# Fitting a minibinder to a UspA domain

How can a small helical protein cover a surface where exposed leucines and a tryptophan lie among charged side chains? It must shield the greasy groups from water while leaving each charge a partner or access to solvent. This site on a UspA domain-containing protein from Betaproteobacteria poses that problem for a 70-residue minibinder.

Target sequence: MRKILIPCDGSDNALRAVRYAASLAKERSDVQLELLNVQDPLPQKVHDALSEQEIAHWQAGEADLILQPARQILDAEEVQYQVRSRVGSPANEIARHVHETQCDAIIMGTRGLGPIANLVIGSVATKVIHLVEVPVTLIK

Starting binder: MKKDEKAYVKMMRAFTRGLEEENGEAIYETKKKYAIENEDVKLFFKKNPYAYKLFMKIYNKTMKKLRAAQ

Here is the predicted structure of the unmutated complex.
């Protein structure tokens, strides 16, 4: 069983990576997909105002909104996948998830929602490549 | 994402940045610009009243604390 992690921030590049992973999973019965969204840590003012349960509900809601297009792609292709979310720095949390859950590979977009349209490889992808030892497939 | 969902996410990112910076003016402007004046955010909150409740809870408690610190 090969577990493939797909970090997704809702960007067009991330959604193209999801479509590529879906096509791979349709062709191979030995592939398990995981979608991962990483949320920035919430400011202390939020923790001061909301209960832990309210915070968890908020963060889950935000992740659901961001991942909805990716889930629609995977559901339409009728492939199985799991959804995960984490809070922290994107590249570090991606690497941590790979190590903790023993992902075999990463398929991700070259860029996220960042403003730099001309970059071939974004900062998250660059950092992930340095932090993990599994194959990383970058989708333009 | 739908147009109202995109507007809501954009507003919440600006809001949380204002919270992190403890910038009361930015926090107030975010509420005014989005929660009061932006039709897409208003539609999102109409469809998602619990999200509105949480937003207002954070806003009111933060602004009360900032005003008391003056």
């Amino acid at each position: 069983m090969r577990k493939i992690l797909i970090p997704c921030d809702g960007s067009d590049n991330a959604l193209r990576a999801v479509r590529y992973a879906a096509s791979l999973a349709k062709e191979r019965s030995d592939v398990q997909l995981e979608l991962l969204n990483v949320q920035d840590p919430l400011p202390q003012k939020v923790h001061d105002a909301l209960s832990e349960q309210e915070i968890a509900h908020w963060q889950a809601g935000e992740a659901d909104l961001i991942l909805q297009p990716a889930r629609q792609i995977l559901d339409a292709e009728e492939v199985q996948y799991q959804v995960r979310s984490r809070v922290g720095s994107p590249a570090n949390e991606i690497a941590r998830h790979v190590h903790e859950t023993q992902c075999d590979a990463i398929i991700m977009g070259t860029r996220g929602l960042g403003p730099i349209a001309n970059l071939v490889i974004g900062s998250v992808a660059t950092k992930v490549i340095h932090l993990v030892e599994v194959p990383v497939t970058l989708i333009k | 994402m739908k147009k109202d969902e995109k507007a809501y996410v954009k507003m919440m990112r600006a809001f949380t940045r204002g919270l992190e910076e403890e910038n009361g003016e930015a926090i107030y402007e975010t509420k005014k610009k989005y929660a009061i004046e932006n039709e897409d955010v208003k539609l999102f909150f109409k469809k998602n009243p619990y999200a509105y409740k949480l937003f207002m809870k954070i806003y009111n408690k933060t602004m009360k604390k900032l005003r008391a610190a003056q």

Every structure here is computed, and every verdict on binding comes from a prediction about the interface rather than a measurement. Mutations are always in the binder. Each mutant is built on the running best and compared with it, beginning with the starting design.

## The target's L65 patch and the face opposite binder helix 4

F44, in binder helix 3, rests against target L65. What does F44L do?

Prediction: Predicted affinity decreases sharply, and no reliable bound arrangement emerges. Leucine is still hydrophobic, so the reach or flat shape of the ring probably matters.

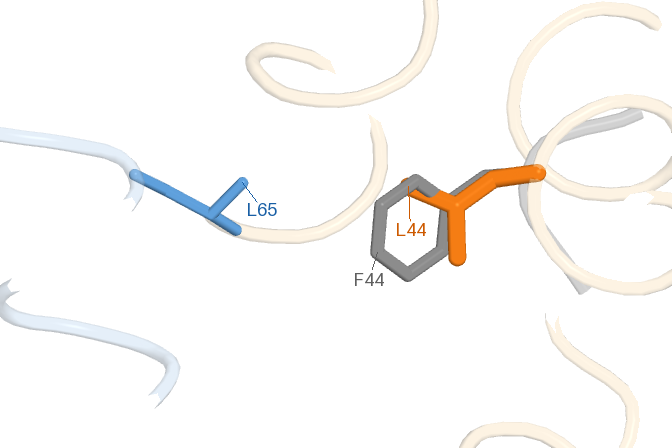
F44L is overlaid on the earlier pose near target L65, with the old side chain gray, the new one orange and the target's residues blue. In every panel, a dashed line is a polar contact in that particular model; a bond that most other predictions lack is treated as absent in the text.

K57, in helix 4, lies against target L50 and forms a salt bridge with target E54. How does K57V fare?

Prediction: The mutant is a far poorer predicted binder and cannot be placed with confidence. Lysine offers a long hydrocarbon stem and a charged tip, and valine likely replaces neither.

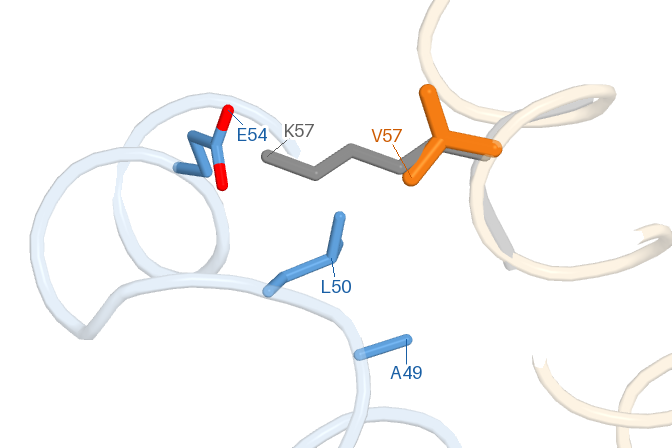
K57V is overlaid on the earlier pose beside target A49, L50 and E54.

Binder E5 touches target L65, and binder L54 touches target E54. What follows from E5F/L54F?

Prediction: The modelled interface deteriorates severely, leaving the docking uncertain. Either ring might crowd its neighbours, but their effects cannot be separated.

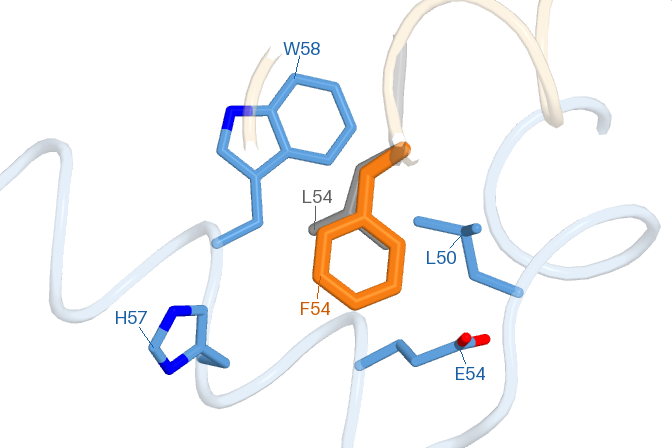
L54F is superimposed on the earlier pose among target L50, E54, H57 and W58.

Binder M12 and I58 both meet target W58, and I58 also reaches target V46, A49 and L50. What about M12W/I58Y?

Prediction: It is predicted to bind much worse, with no dependable placement. Two large aromatics may be more than the space around target W58 can hold.

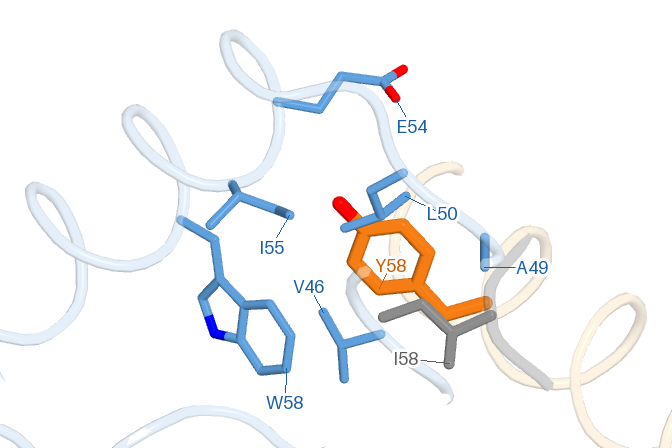
I58Y is overlaid on the earlier pose near target V46, A49, L50 and W58.

Binder K57 contacts target L50 and pairs with target E54, while binder K65 pairs with target D48. How does K57L/K65A compare?

Prediction: Predicted affinity decreases greatly, and the bound geometry is unresolved. Neither replacement can form a salt bridge, a plausible cause given the result for K57V.

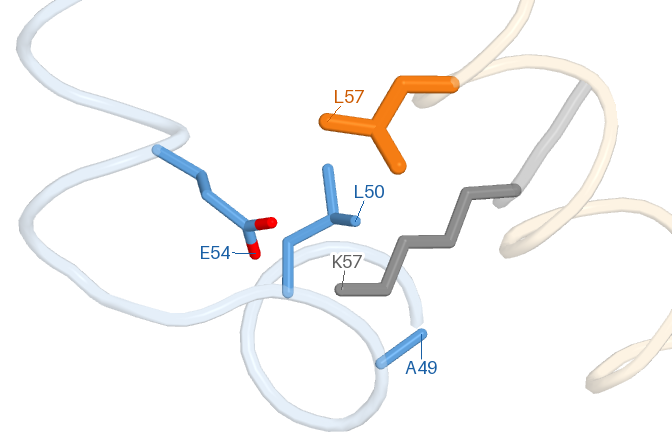
K57L is shown with target A49, L50 and E54.

M12Y/L54H changes the binder residues lying against target W58 and E54, respectively. What is the result?

Prediction: This is a much poorer predicted binder, without a trustworthy pose. Rigid, partly polar rings may fit badly where flexible hydrophobic chains sat.

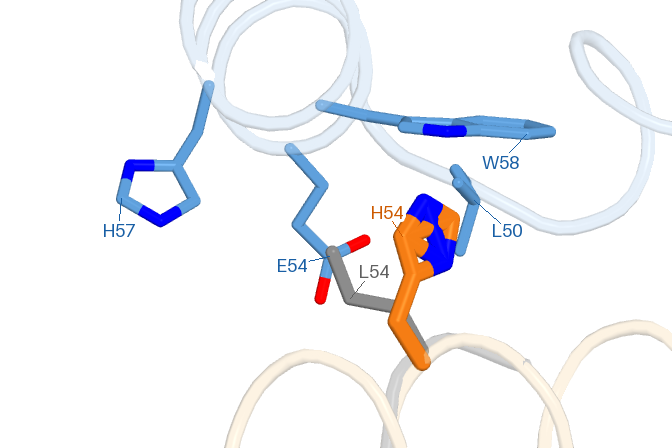
L54H is laid onto the earlier pose beside target L50, E54, H57 and W58.

## Binder helix 1 and its neighbours, from target L65 to P43

V9, in helix 1, only grazes target E62 and L65. What does V9L do?

Prediction: Predicted affinity increases greatly, and this mutant becomes the running best. L9 settles against both target residues, although binder M1 loses its hold on target L65. The extra carbon probably closes a gap that valine could not span.

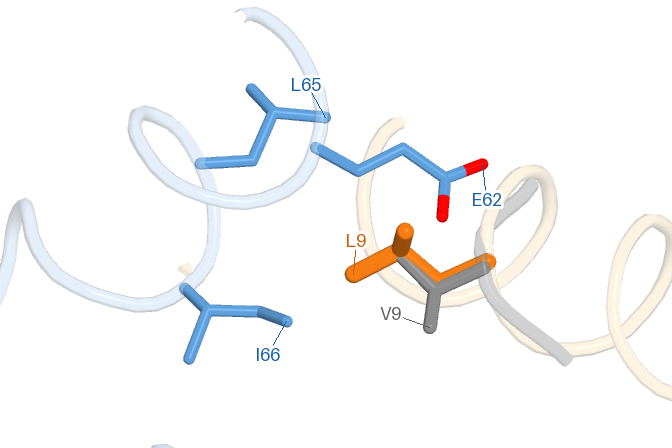
V9L is shown with target E62, L65 and I66.

Binder T16 sits against target P43 and W58, and binder Y50 against target H57. How does T16V/Y50K fare?

Prediction: The modelled interface deteriorates markedly. V16 keeps both contacts, but K50 finds no stable partner, and other contacts with target K45 and A49 disappear. Loss of the tyrosine ring is the likelier cause, though it is not tested alone.

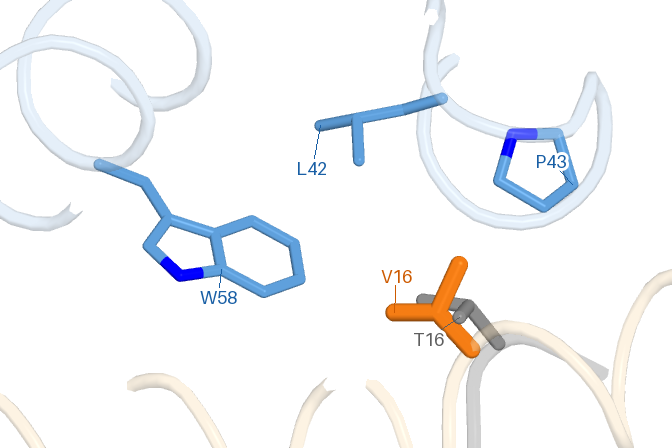
T16V appears beside target L42, P43 and W58.

Binder E5 leans on target L65, and binder T62 on target K45. What happens with E5Y/T62Q?

Prediction: The mutant is predicted to bind worse. Y5 hydrogen-bonds to target E62 and touches target L65 and I66, while Q62 scarcely reaches target K45. Binder L9 loses both its contacts, suggesting that the new interactions displace more useful ones.

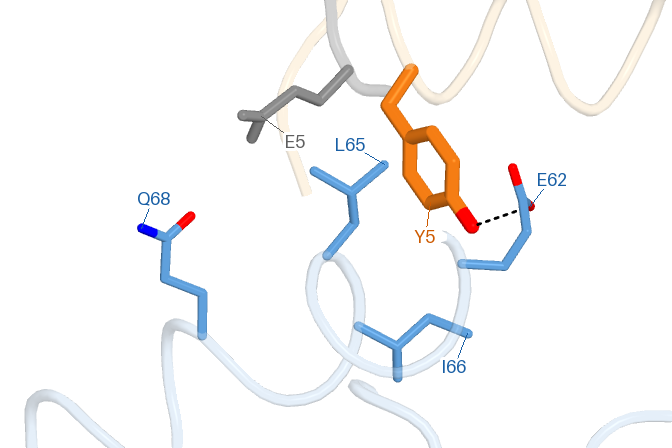
E5Y is drawn with target E62, L65, I66 and Q68.

Binder L9 covers target E62 and L65, and binder E20 touches target P43. What is the effect of L9E/E20D?

Prediction: Predicted affinity decreases steeply, and no convincing complex forms. A glutamate at position 9 would trade hydrophobic packing for a negative charge near target E62, which probably repels it.

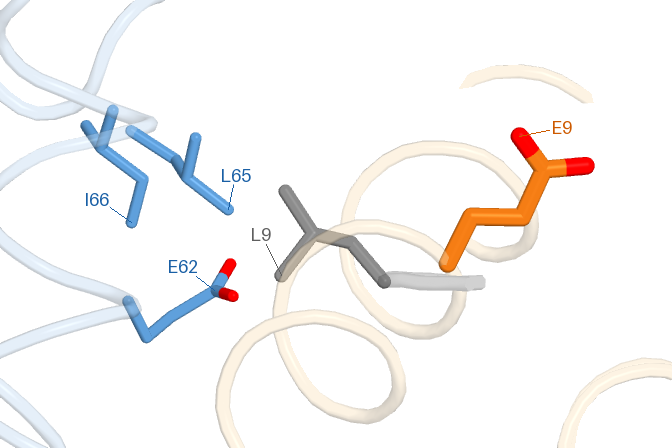
L9E is shown near target E62, L65 and I66.

Binder T16 contacts target P43 and W58, and binder Y50 contacts target H57. How does T16F/Y50H compare?

Prediction: It is a far poorer predicted binder. F16 adds target L42 and V46 to its contacts, but H50 only brushes target H57. Binder L9 loses its packing and K65 its salt bridge, so the larger ring may gain locally while shifting the binder. The change at position 50 could also be responsible.

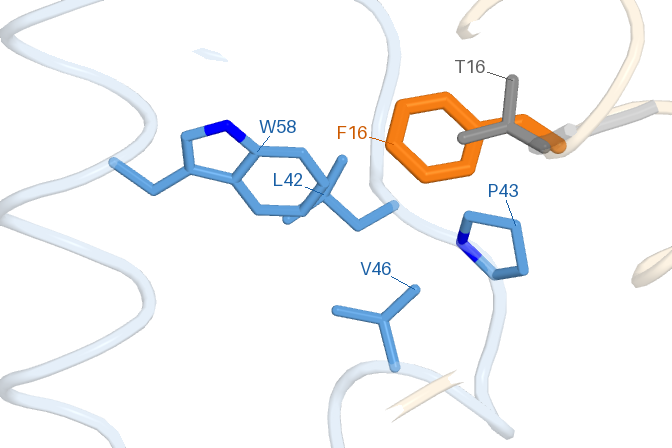
T16F appears among target L42, P43, V46 and W58.

## Around target P43 and E54

Binder E20 rests on target P43, and binder L54 on target E54. What does E20L/L54V do?

Prediction: The modelled interface deteriorates greatly. L20 hardly meets target P43, V54 moves to target W58, and binder L9 parts from target E62. Altered packing may have unsettled the wider interface, through either mutation.

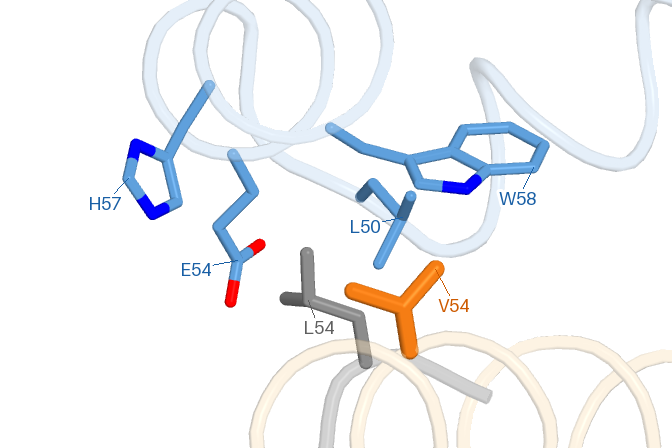
L54V is drawn with target L50, E54, H57 and W58.

Binder L54 touches target E54, while binder K57 pairs with that glutamate and lies along target L50. What follows from L54Y/K57L?

Prediction: The mutant is predicted to bind far worse. Y54 reaches target L50, E54, H57 and W58, with a hydrogen bond to that histidine. L57 keeps target L50 but loses the salt bridge, for which the added contacts apparently cannot compensate.

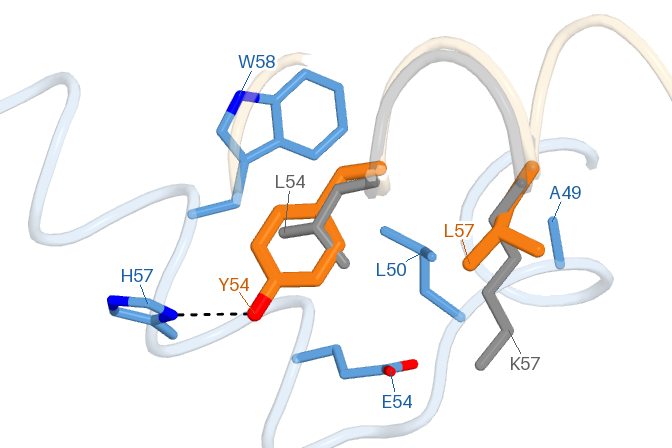
L54Y/K57L is shown with target A49, L50, E54, H57 and W58.

Binder R13 has no lasting target contact, and binder E20 meets target P43. How does R13K/E20D fare?

Prediction: Predicted affinity is essentially unchanged, and the running best stays. Both charges are conserved, K13 remains free, and D20 still touches target P43. This tolerance points to L9E as the likely problem in L9E/E20D.

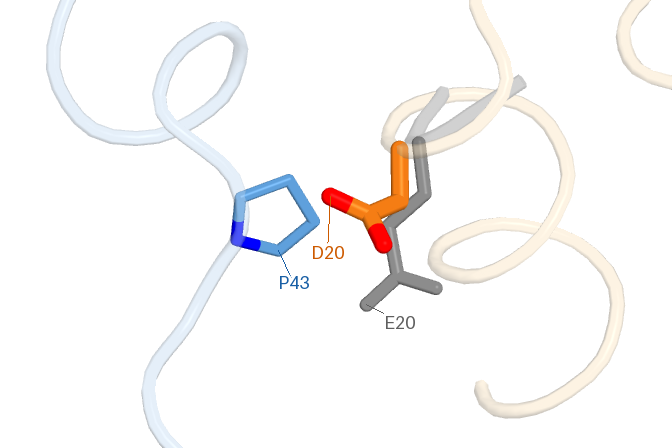
E20D appears next to target P43.

Binder T16 lies against target P43 and W58, whereas G24, in helix 2, has no regular target partner. What about T16V/G24I?

Prediction: This is a better predicted binder, and both mutations join V9L in the running best. V16 keeps the same partners and I24 gains none. Binder E22 gains a salt bridge to target K45, while binder L19 loses its packing and K65 its bridge. These contacts do not clearly explain the gain, but tolerance of V16 here casts further suspicion on Y50K.

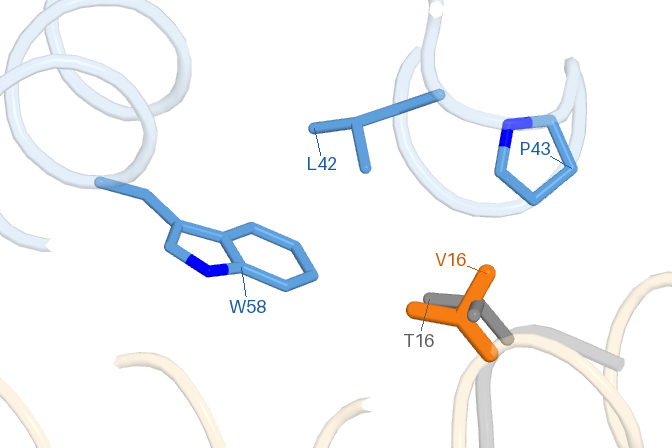
T16V is drawn beside target L42, P43 and W58.

## The edge near target I66

Binder M1 skims target L65, I66 and P69, and binder L9 sits against target E62 and L65. What does M1W/L9H do?

Prediction: Predicted affinity decreases sharply. W1 lies against target G10, I66 and P69, H9 shifts to target I66, and helix 4 loses packing against target L50 and E54. The binder seems to be repositioned, perhaps because leucine no longer anchors position 9.

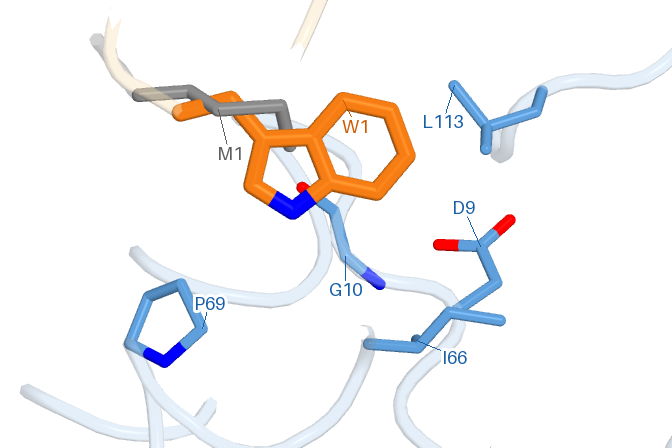
M1W is shown near target G10, I66 and P69, with the old binder laid onto the new pose.

In the running best, R13 makes only glancing contact with target I66. What is the effect of R13S?

Prediction: The mutant is predicted to bind about as well, and is not carried forward. S13 has no consistent partner. Together with R13K/E20D, this suggests that the side chain here contributes little.

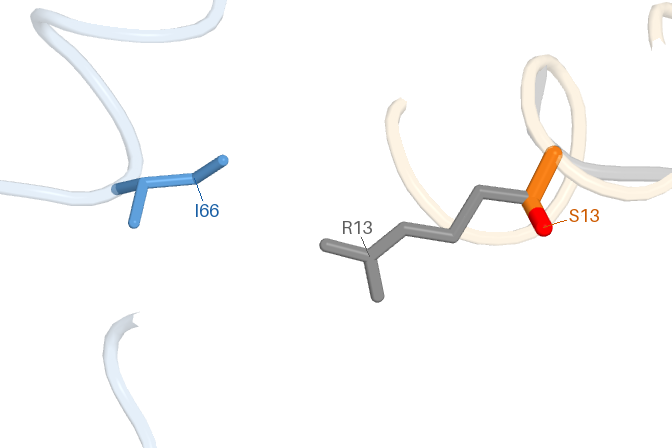
R13S appears beside target I66.

## Binder helix 4 and the target's K45 to E54 stretch

Binder K57 still lies along target L50 and pairs with target E54. How does K57G compare?

Prediction: The modelled interface deteriorates drastically, with no reliable docking. Glycine removes both interactions and may loosen the helix. Every replacement tried here lacks the positive charge, which is the simplest shared explanation.

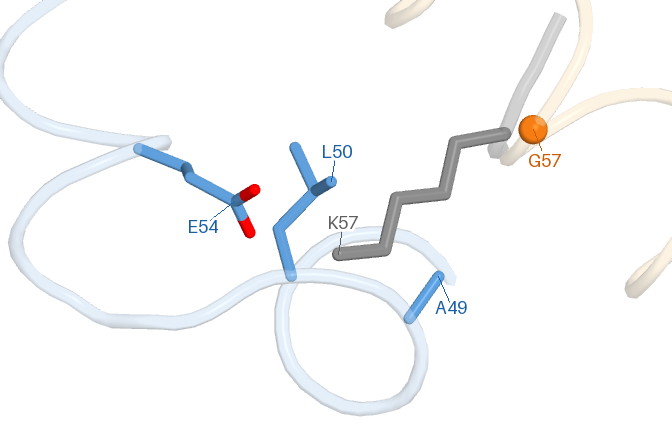
K57G is drawn with target A49, L50 and E54.

Binder I58 contacts target V46, A49, L50 and W58, while binder K65 now only brushes target D48. What happens with I58V/K65E?

Prediction: The modelled interface improves, making this mutant the running best. V58 keeps all those partners except target W58, which binder F15 now meets. E65 forms a salt bridge with target K45 despite lying near the like charge of target D48, and binder E22 gives up its own bridge to that lysine. The new pairing, an easier fit for valine, or both may account for the gain.

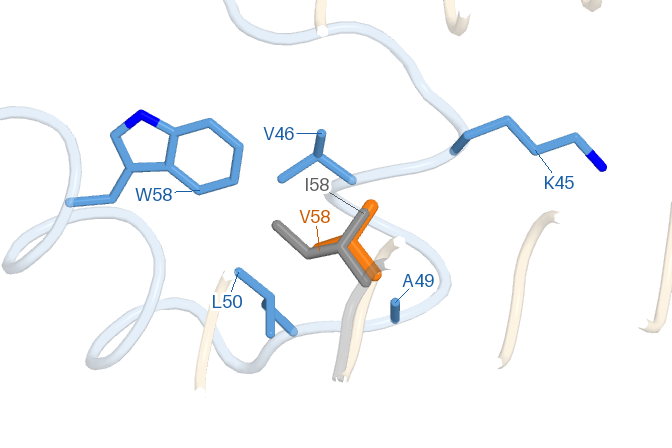
I58V is shown among target K45, V46, A49, L50 and W58.

## The whole interface

The best design overall carries V9L/T16V/G24I/I58V/K65E. It is predicted to bind far better than the start, and its interface is modelled with confidence.

Final binder: MKKDEKAYLKMMRAFVRGLEEENIEAIYETKKKYAIENEDVKLFFKKNPYAYKLFMKVYNKTMKELRAAQ

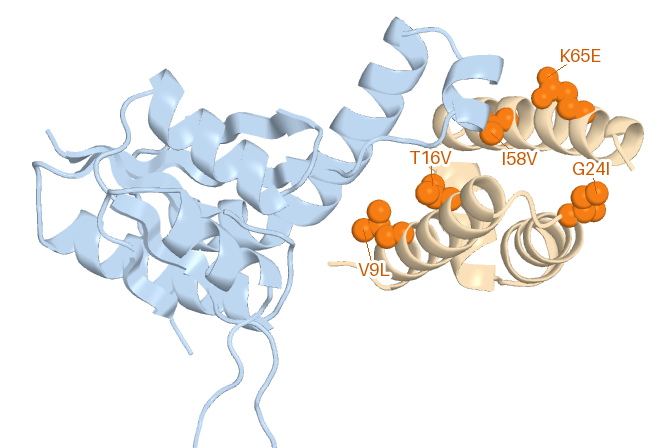
The final complex shows the target in pale blue and the binder in pale orange, with side chains that differ from the start as orange spheres.

At target L65, the predictions favor hydrophobic side chains with enough reach: leucine at binder position 9 and phenylalanine at 44. They also favor lysine at binder position 57, whose stem covers target L50 while its charge pairs with target E54. Single mutations support all three preferences.

The remaining preferences rest on paired mutations and are less certain. Along target P43, V46, L50 and W58, the predictions favor moderately sized nonpolar residues, namely binder M12, V16, L54 and V58, with binder Y50 kept against target H57. Glutamate at binder position 65 can pair with target K45. Binder position 13 appears permissive, and position 20 accepts either acidic residue.

The predictions argue against polar residues at binder position 9, removal of the charge at 57, and new aromatic rings at 5, 12, 16, 54 or 58. Several mutants with such rings gain local contacts yet are poorer predicted binders, so a new contact should be weighed against the packing and charge pairs lost elsewhere.